Designing a minibinder for a bacterial CopG domain protein

The target is a bacterial ribbon-helix-helix protein CopG domain-containing protein.

Target sequence: MATTKTATLTFRIDPGLKEALRTAAQQEHRSIANMVEVLIRDYCGRNGINIEEANPSGSTRRGPATSN

Starting binder sequence: SRDTIVAANFSFVVIIEENYGDTDYDLDIYRGTDPDDPNVPHIDAMVSTGKKGLLAIAKEAIADYKKELGSYADDVIAEIKAILA

Backbone model:
């Protein structure tokens, strides 16, 4: 598959929010699209929302070993 | 790339940023001719992951300002379309 992104996202939002999103994306060296993806995945992970992966080389989502 | 269109005391800043695997299409609208002037208000903001999506939402936004833009509204849309082509 040539690309894993088949949906288009379009936002008309508060200028201050868009500027904050742009700044965050730039700090992470990401596109705005990729930054939104990261934010979605972060929220879903923290809130127990399952995300089905379209990636053909899928990876485990089991709880990893963590340390303090 | 960053392109600025000035019409009827508005600035329309079109930004196309290509990152690995992604392209962002932005439009920012300011009420004033210098979008970098802190006294010029940033009045509207749009972003899309596709150029057709950006053009569609830009047409909606520009229609909201059509009373002030007058006949320049169609010219601004045409310039945005050319930038996105």
């Amino acid at each position: 598959m040539a690309t894993t992104k088949t949906a288009t996202l379009t936002f008309r939002i508060d200028p201050g929010l868009k500027e904050a999103l742009r700044t965050a994306a730039q700090q992470e060296h990401r596109s705005i699209a990729n930054m939104v993806e990261v934010l979605i995945r972060d929220y879903c992970g923290r809130n127990g929302i399952n995300i089905e992966e379209a990636n053909p080389s899928g990876s485990t989502r089991r709880g990893p070993a963590t340390s303090n | 790339s960053r392109d600025t269109i000035v019409a009827a005391n508005f600035s329309f800043v079109v930004i196309i940023e290509e990152n690995y695997g992604d392209t962002d299409y932005d439009l920012d609208i300011y009420r004033g001719t210098d979008p970098d002037d802190p006294n010029v208000p940033h009045i509207d903001a749009m972003v899309s992951t596709g150029k057709k999506g950006l053009l569609a939402i830009a047409k909606e936004a520009i229609a909201d300002y059509k009373k002030e833009l007058g006949s320049y509204a169609d010219d601004v849309i045409a310039e945005i379309k050319a930038i996105l082509a």

Every structure and outcome here comes from computation, so stronger and weaker describe predictions rather than measured affinities.

1. What does G50S do in a loop of the starting binder? The modelled interaction stays about the same. Gly50 only grazes the target's Thr8, and serine does no more with its added hydroxyl. The binder's neighbouring Thr49 loses contact with the target's Ala33 at no evident cost. The starting design remains the parent sequence, against which candidates are compared.

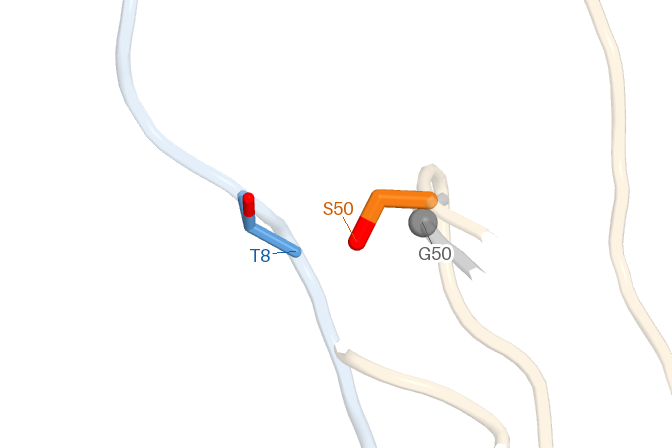
G50S beside the target's Thr8, with the old side chain in gray, the new one in orange and target residues in blue, as in all the close-ups. Dashes in these pictures mark polar contacts in a single prediction; only those that persist from model to model count as bonds in the text.

2. How does S48Y fare on the binder's fourth strand? The modelled interaction gets much weaker. Ser48 rests against the target's Thr10 and hydrogen bonds both to it and to the backbone of Leu9. With tyrosine, the binder cannot be placed reliably on the target. A large ring probably does not fit where a small hydroxyl sits so close to the target's backbone.

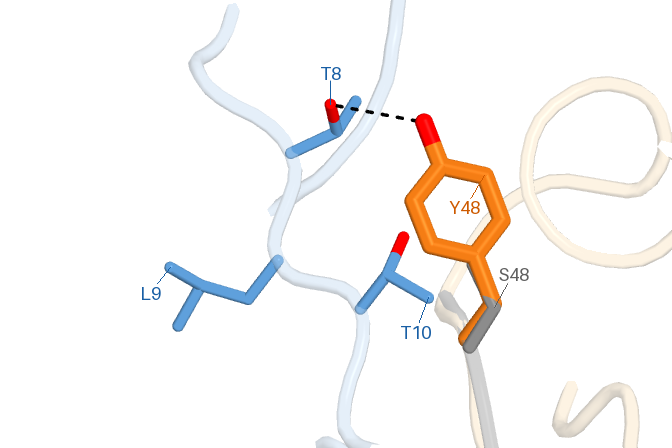
S48Y with the target's Thr8, Leu9 and Thr10.

3. Does I43V, earlier on the same strand, make a difference? The modelled interaction is essentially unchanged. Isoleucine and valine both brush the target's Pro15, so the lost carbon appears to contribute little to the interface. The parent sequence keeps Ile43.

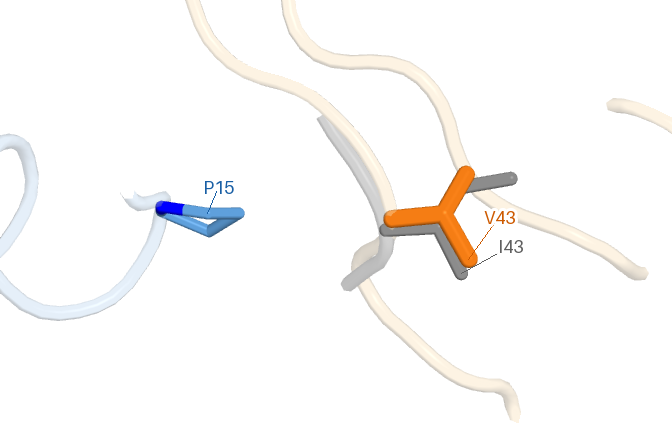
I43V near the target's Pro15.

4. What happens with D44N, one position along? This replacement weakens the modelled interaction. The binder's Asp44 forms a salt bridge with the target's Arg12, whereas asparagine offers only a hydrogen bond. The two side chains are nearly the same size, which points to the negative charge as the useful feature. Asp44 stays.

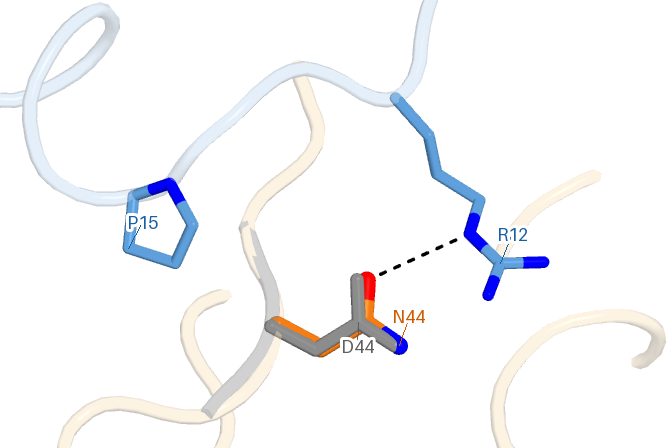
D44N with the target's Arg12 and Pro15.

5. What comes of L27I on the binder's third strand? The modelled interaction holds steady. Either hydrophobic side chain has only a glancing contact with the target's Lys18. Elsewhere, the binder's Asp44 gains close contact with the target's Arg12, but this brings no clear benefit, and the candidate is set aside.

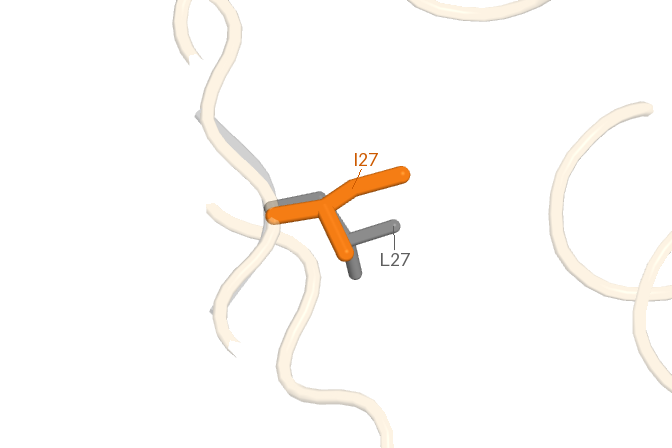
L27I, with no target residue near enough to be drawn.

6. How does the third strand respond to D22S? There is no appreciable change in the modelled interaction. The binder's Asp22 forms a salt bridge with the target's Lys5, and it both touches and hydrogen bonds to Ser31. Serine retains only the hydrogen bond. This salt bridge therefore seems dispensable, unlike the one at position 44, though the parent sequence keeps Asp22.

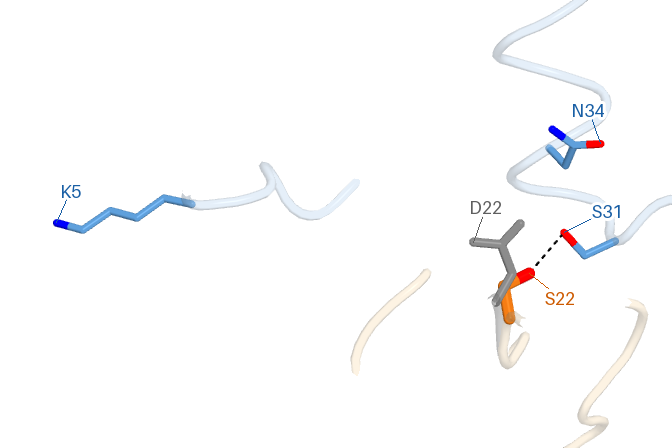
D22S with the target's Lys5, Ser31 and Asn34.

7. What is the effect of I15H on the binder's second strand? The modelled interaction is about as strong as before. Ile15 skims the target's Arg22, while histidine makes no consistent contact with the target. The binder's Tyr20 now lies against the target's His29 and Arg30, without an overall gain, so histidine is not adopted.

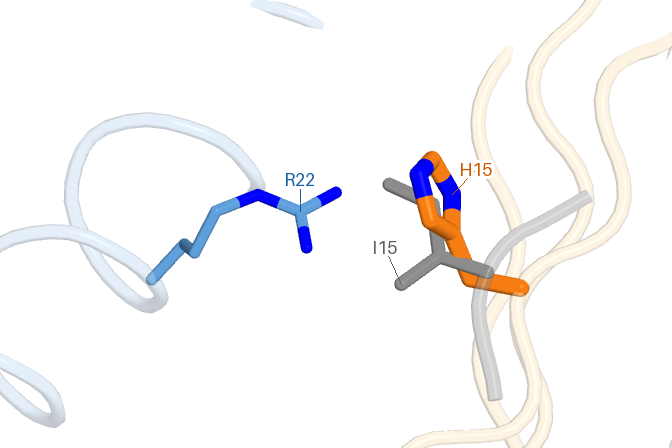
I15H near the target's Arg22.

8. Where does A45N, on the fourth strand, leave the design? It makes the modelled interaction far weaker. The binder's Ala45 shares a backbone hydrogen bond with the target's Ile13 and tucks its methyl group against Pro15 and Lys18. The asparagine candidate has no dependable bound arrangement. A larger, polar side chain likely crowds this spot and disrupts the pairing of the backbones.

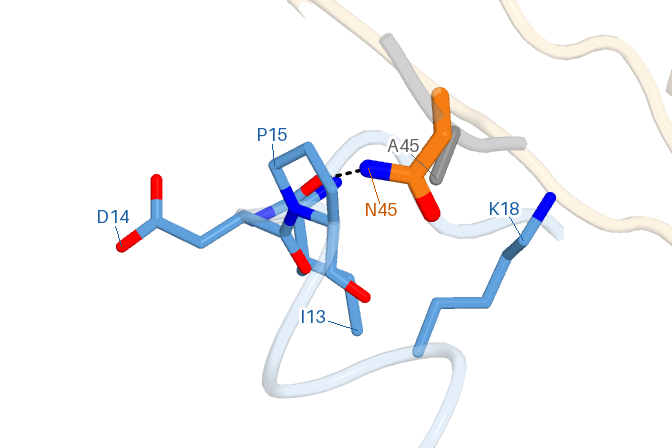
A45N with the target's Ile13, Asp14, Pro15 and Lys18.

9. What does I15M do on the second strand? The modelled interaction gets stronger. Methionine gives up isoleucine's faint contact with the target's Arg22 and makes no lasting contact of its own, while the binder's Tyr20 settles against the target's His29 and Arg30. Those same Tyr20 contacts appear with histidine, which brings no gain, so the contacts alone do not explain the result. I15M enters the parent sequence.

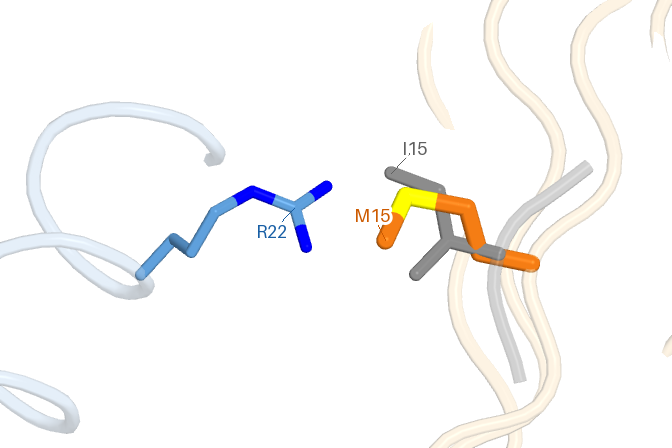
I15M near the target's Arg22.

10. How does T49Y perform in the loop after the fourth strand? The result is a weaker modelled interaction. Thr49 touches the target's Ala33 and makes two hydrogen bonds to the backbone of Leu9. Tyrosine keeps only the one between backbones, although it lies against both target residues and hydrogen bonds to the backbone of Ala33. The binder's Ser48 also loses its bond to Leu9. The new contacts apparently fail to make up for the two lost bonds, and Thr49 stays.

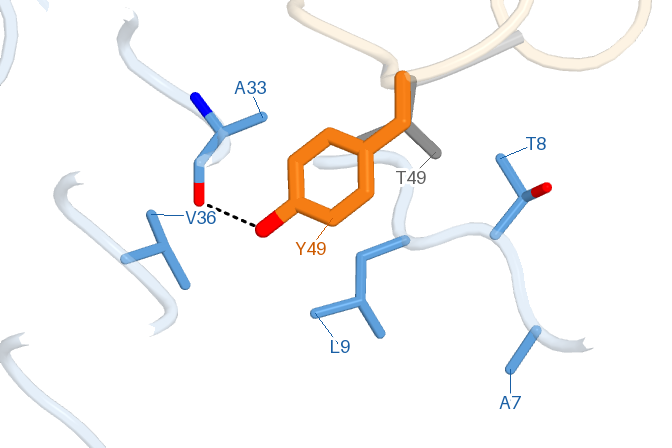
T49Y with the target's Ala7, Thr8, Leu9, Ala33 and Val36.

11. Does E60D, in the binder's first helix, change anything? The modelled interaction remains much as it was. Both acids make only marginal contact with the target's Arg12, and neither forms a salt bridge with it, which may be why their length matters little. The parent sequence retains Glu60.

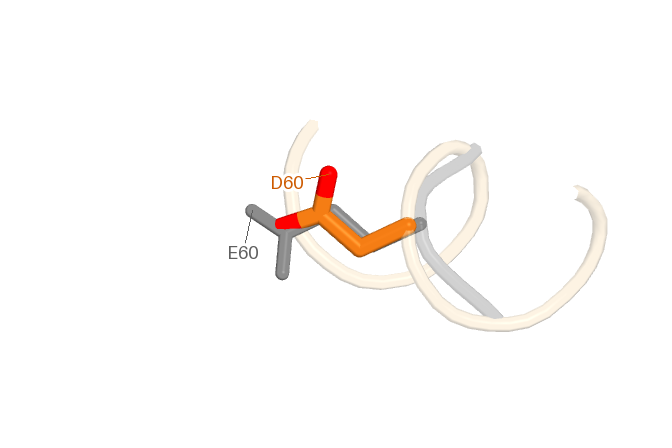
E60D, with no target residue close enough to appear.

12. What follows from M46F on the fourth strand? The modelled interaction shows little change. Like methionine, phenylalanine lies against the target's Arg12, and the backbone at this position still hydrogen bonds to Lys18. The binder's Ala61 loses its contact with Arg12. Either large hydrophobic side chain seems able to flank the arginine, and Met46 is kept.

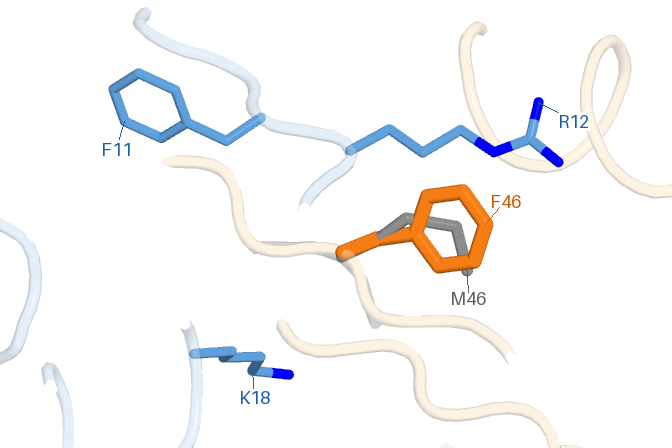
M46F with the target's Phe11, Arg12 and Lys18.

13. How does A61K turn out in the first helix? The modelled interaction weakens sharply. The binder's Ala61 sits against the target's Arg12, and with lysine there the prediction gives no trustworthy complex. Lysine would bring both bulk and positive charge next to an arginine already paired with the binder's Asp44 and Asp64. Crowding, repulsion or both could be responsible, and the replacement is dropped.

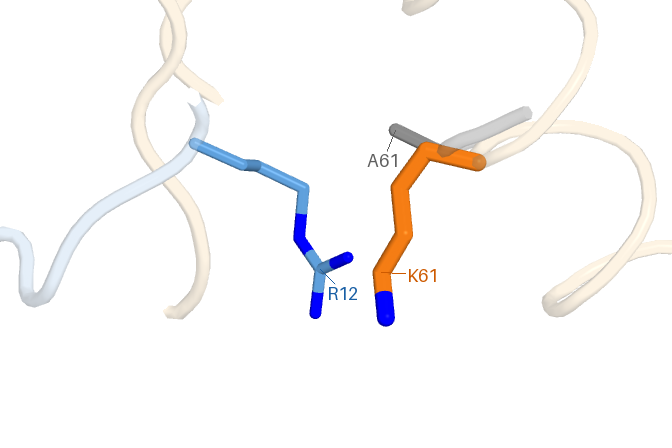
A61K beside the target's Arg12.

14. What does D44Q do on the fourth strand? The modelled interaction gets weaker. Glutamine hydrogen bonds to the target's Arg12 in place of aspartate's salt bridge, just as asparagine does. Two neutral amides of different lengths now give the same outcome, supporting the inference that this position needs a negative charge. The parent sequence keeps its aspartate.

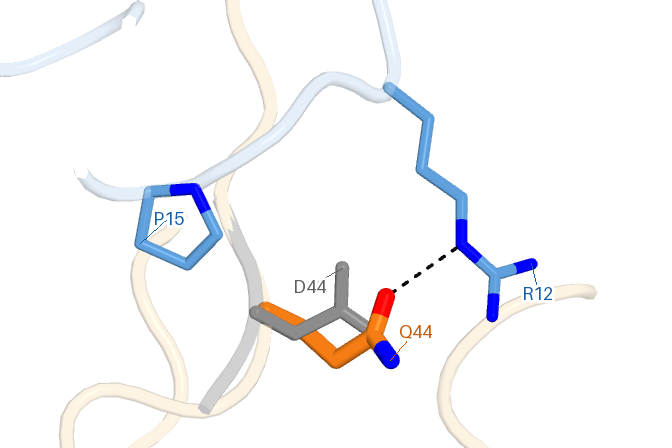
D44Q with the target's Arg12 and Pro15.

15. What is the outcome of D24E on the third strand? It strengthens the modelled interaction. The binder's Asp24 lies against the target's Ser31 and Ile32 and hydrogen bonds to the backbone of Ile32 and Ala33. Glutamate keeps both Ile32 contacts and, being one carbon longer, reaches the target's Arg22 to form a salt bridge. The binder's Asp28 also no longer sits close to the like charge of the target's Glu19. These changes plausibly outweigh the losses, which include contacts from the binder's Val47 to Ile32 and Thr49 to Ala33. D24E joins I15M in the parent sequence.

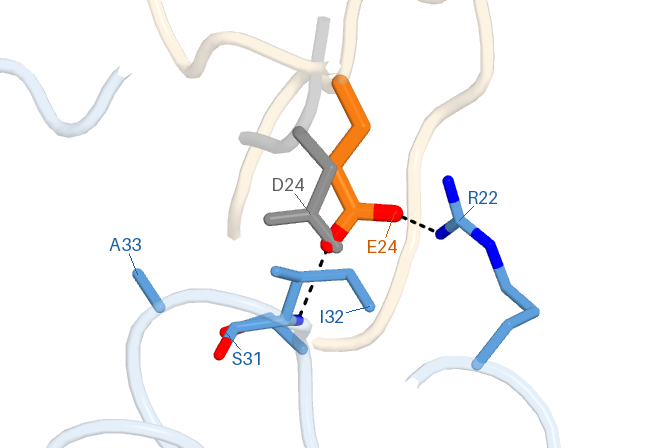
D24E with the target's Arg22, Ser31, Ile32 and Ala33.

16. How does the fourth strand take S48K? A far weaker modelled interaction results. No reliable complex emerges to preserve the serine's hydrogen bonds with the target's Thr10 and the backbone of Leu9. Flexible, charged lysine and rigid, aromatic tyrosine both fare badly here, suggesting that their shared problem is size or the loss of a well-placed hydroxyl. Ser48 remains.

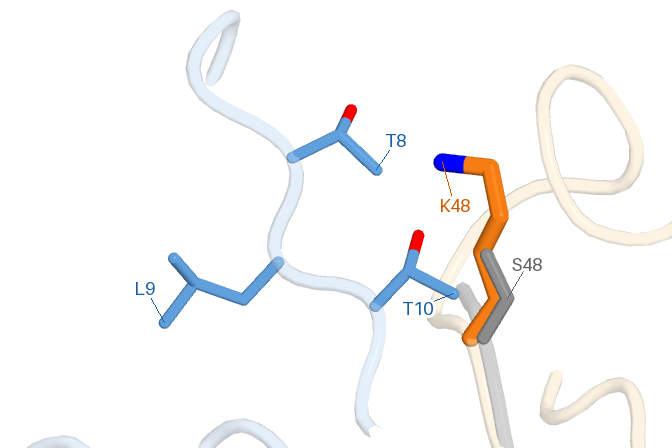
S48K with the target's Thr8, Leu9 and Thr10.

17. Does I57V in the first helix alter the prediction? The modelled interaction stays roughly level. Valine touches the target's Thr10 and Arg12 just as isoleucine does, although the binder's Asp44 loses some close contact with Arg12. A slightly smaller branched side chain appears sufficient, but with no gain the parent sequence keeps Ile57.

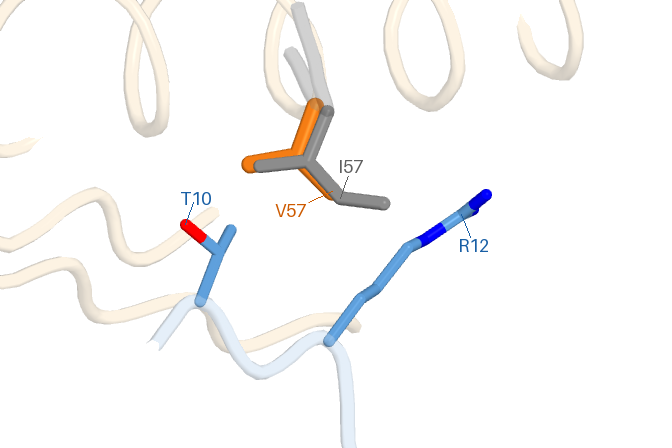
I57V with the target's Thr10 and Arg12.

18. What does V47F do on the fourth strand? The modelled interaction becomes stronger. In the parent sequence, Val47 touches the target's Phe11 and shares a backbone hydrogen bond with it. Phenylalanine preserves both contacts and also reaches the target's Leu9 and Ile32, while the binder's Ile57 gains contact with Phe11. The ring probably fills this hydrophobic patch more completely than valine can. V47F is carried forward.

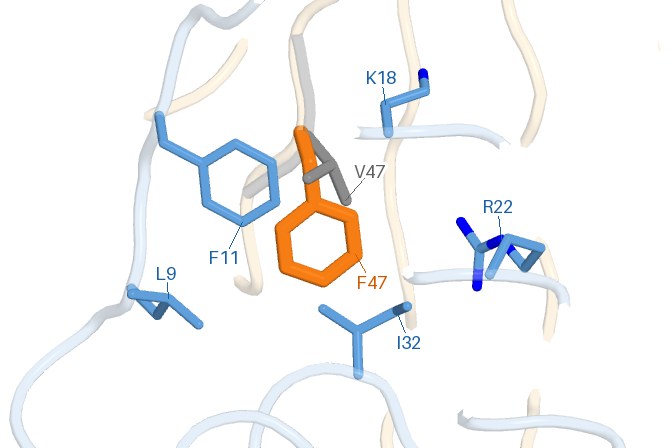
V47F with the target's Leu9, Phe11, Lys18, Arg22 and Ile32.

The best design overall carries I15M/D24E/V47F. Its interface is predicted with confidence, and its modelled interaction is far stronger than that of the starting binder.

Final binder sequence: SRDTIVAANFSFVVMIEENYGDTEYDLDIYRGTDPDDPNVPHIDAMFSTGKKGLLAIAKEAIADYKKELGSYADDVIAEIKAILA

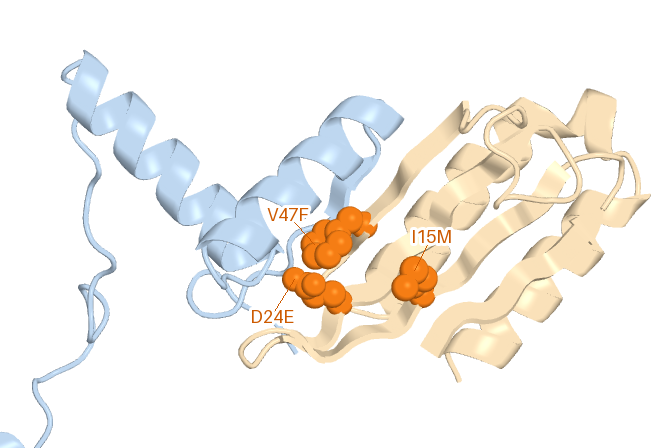
The whole final complex, with the target in pale blue, the binder in pale orange and the side chains that differ from the start as orange spheres.

For this target, the predictions favor a binder strand that pairs backbone to backbone, with Ala45, Phe47 and the adjoining Thr49 meeting the target's Ile13, Phe11 and Leu9. Side chain size is specific to each position: small at 45, a small hydroxyl at 48, threonine over tyrosine at 49, and a large hydrophobic ring at 47 to reach the target's Leu9, Phe11 and Ile32.

They also favor acids facing the target's basic residues. The binder's Asp44 and Asp64 pair with Arg12, Glu24 and Asp26 with Arg22, and Asp26 and Asp28 with Lys18, though of these acids only positions 24 and 44 are varied here. Hydrophobic side chains at binder positions 46 and 57 flank Arg12 and tolerate conservative replacements. Methionine is preferred at 15 for reasons the contacts leave open. The changes to avoid are a neutral amide at 44, larger side chains at 45, 48 or 49, and lysine at 61 beside the target's Arg12.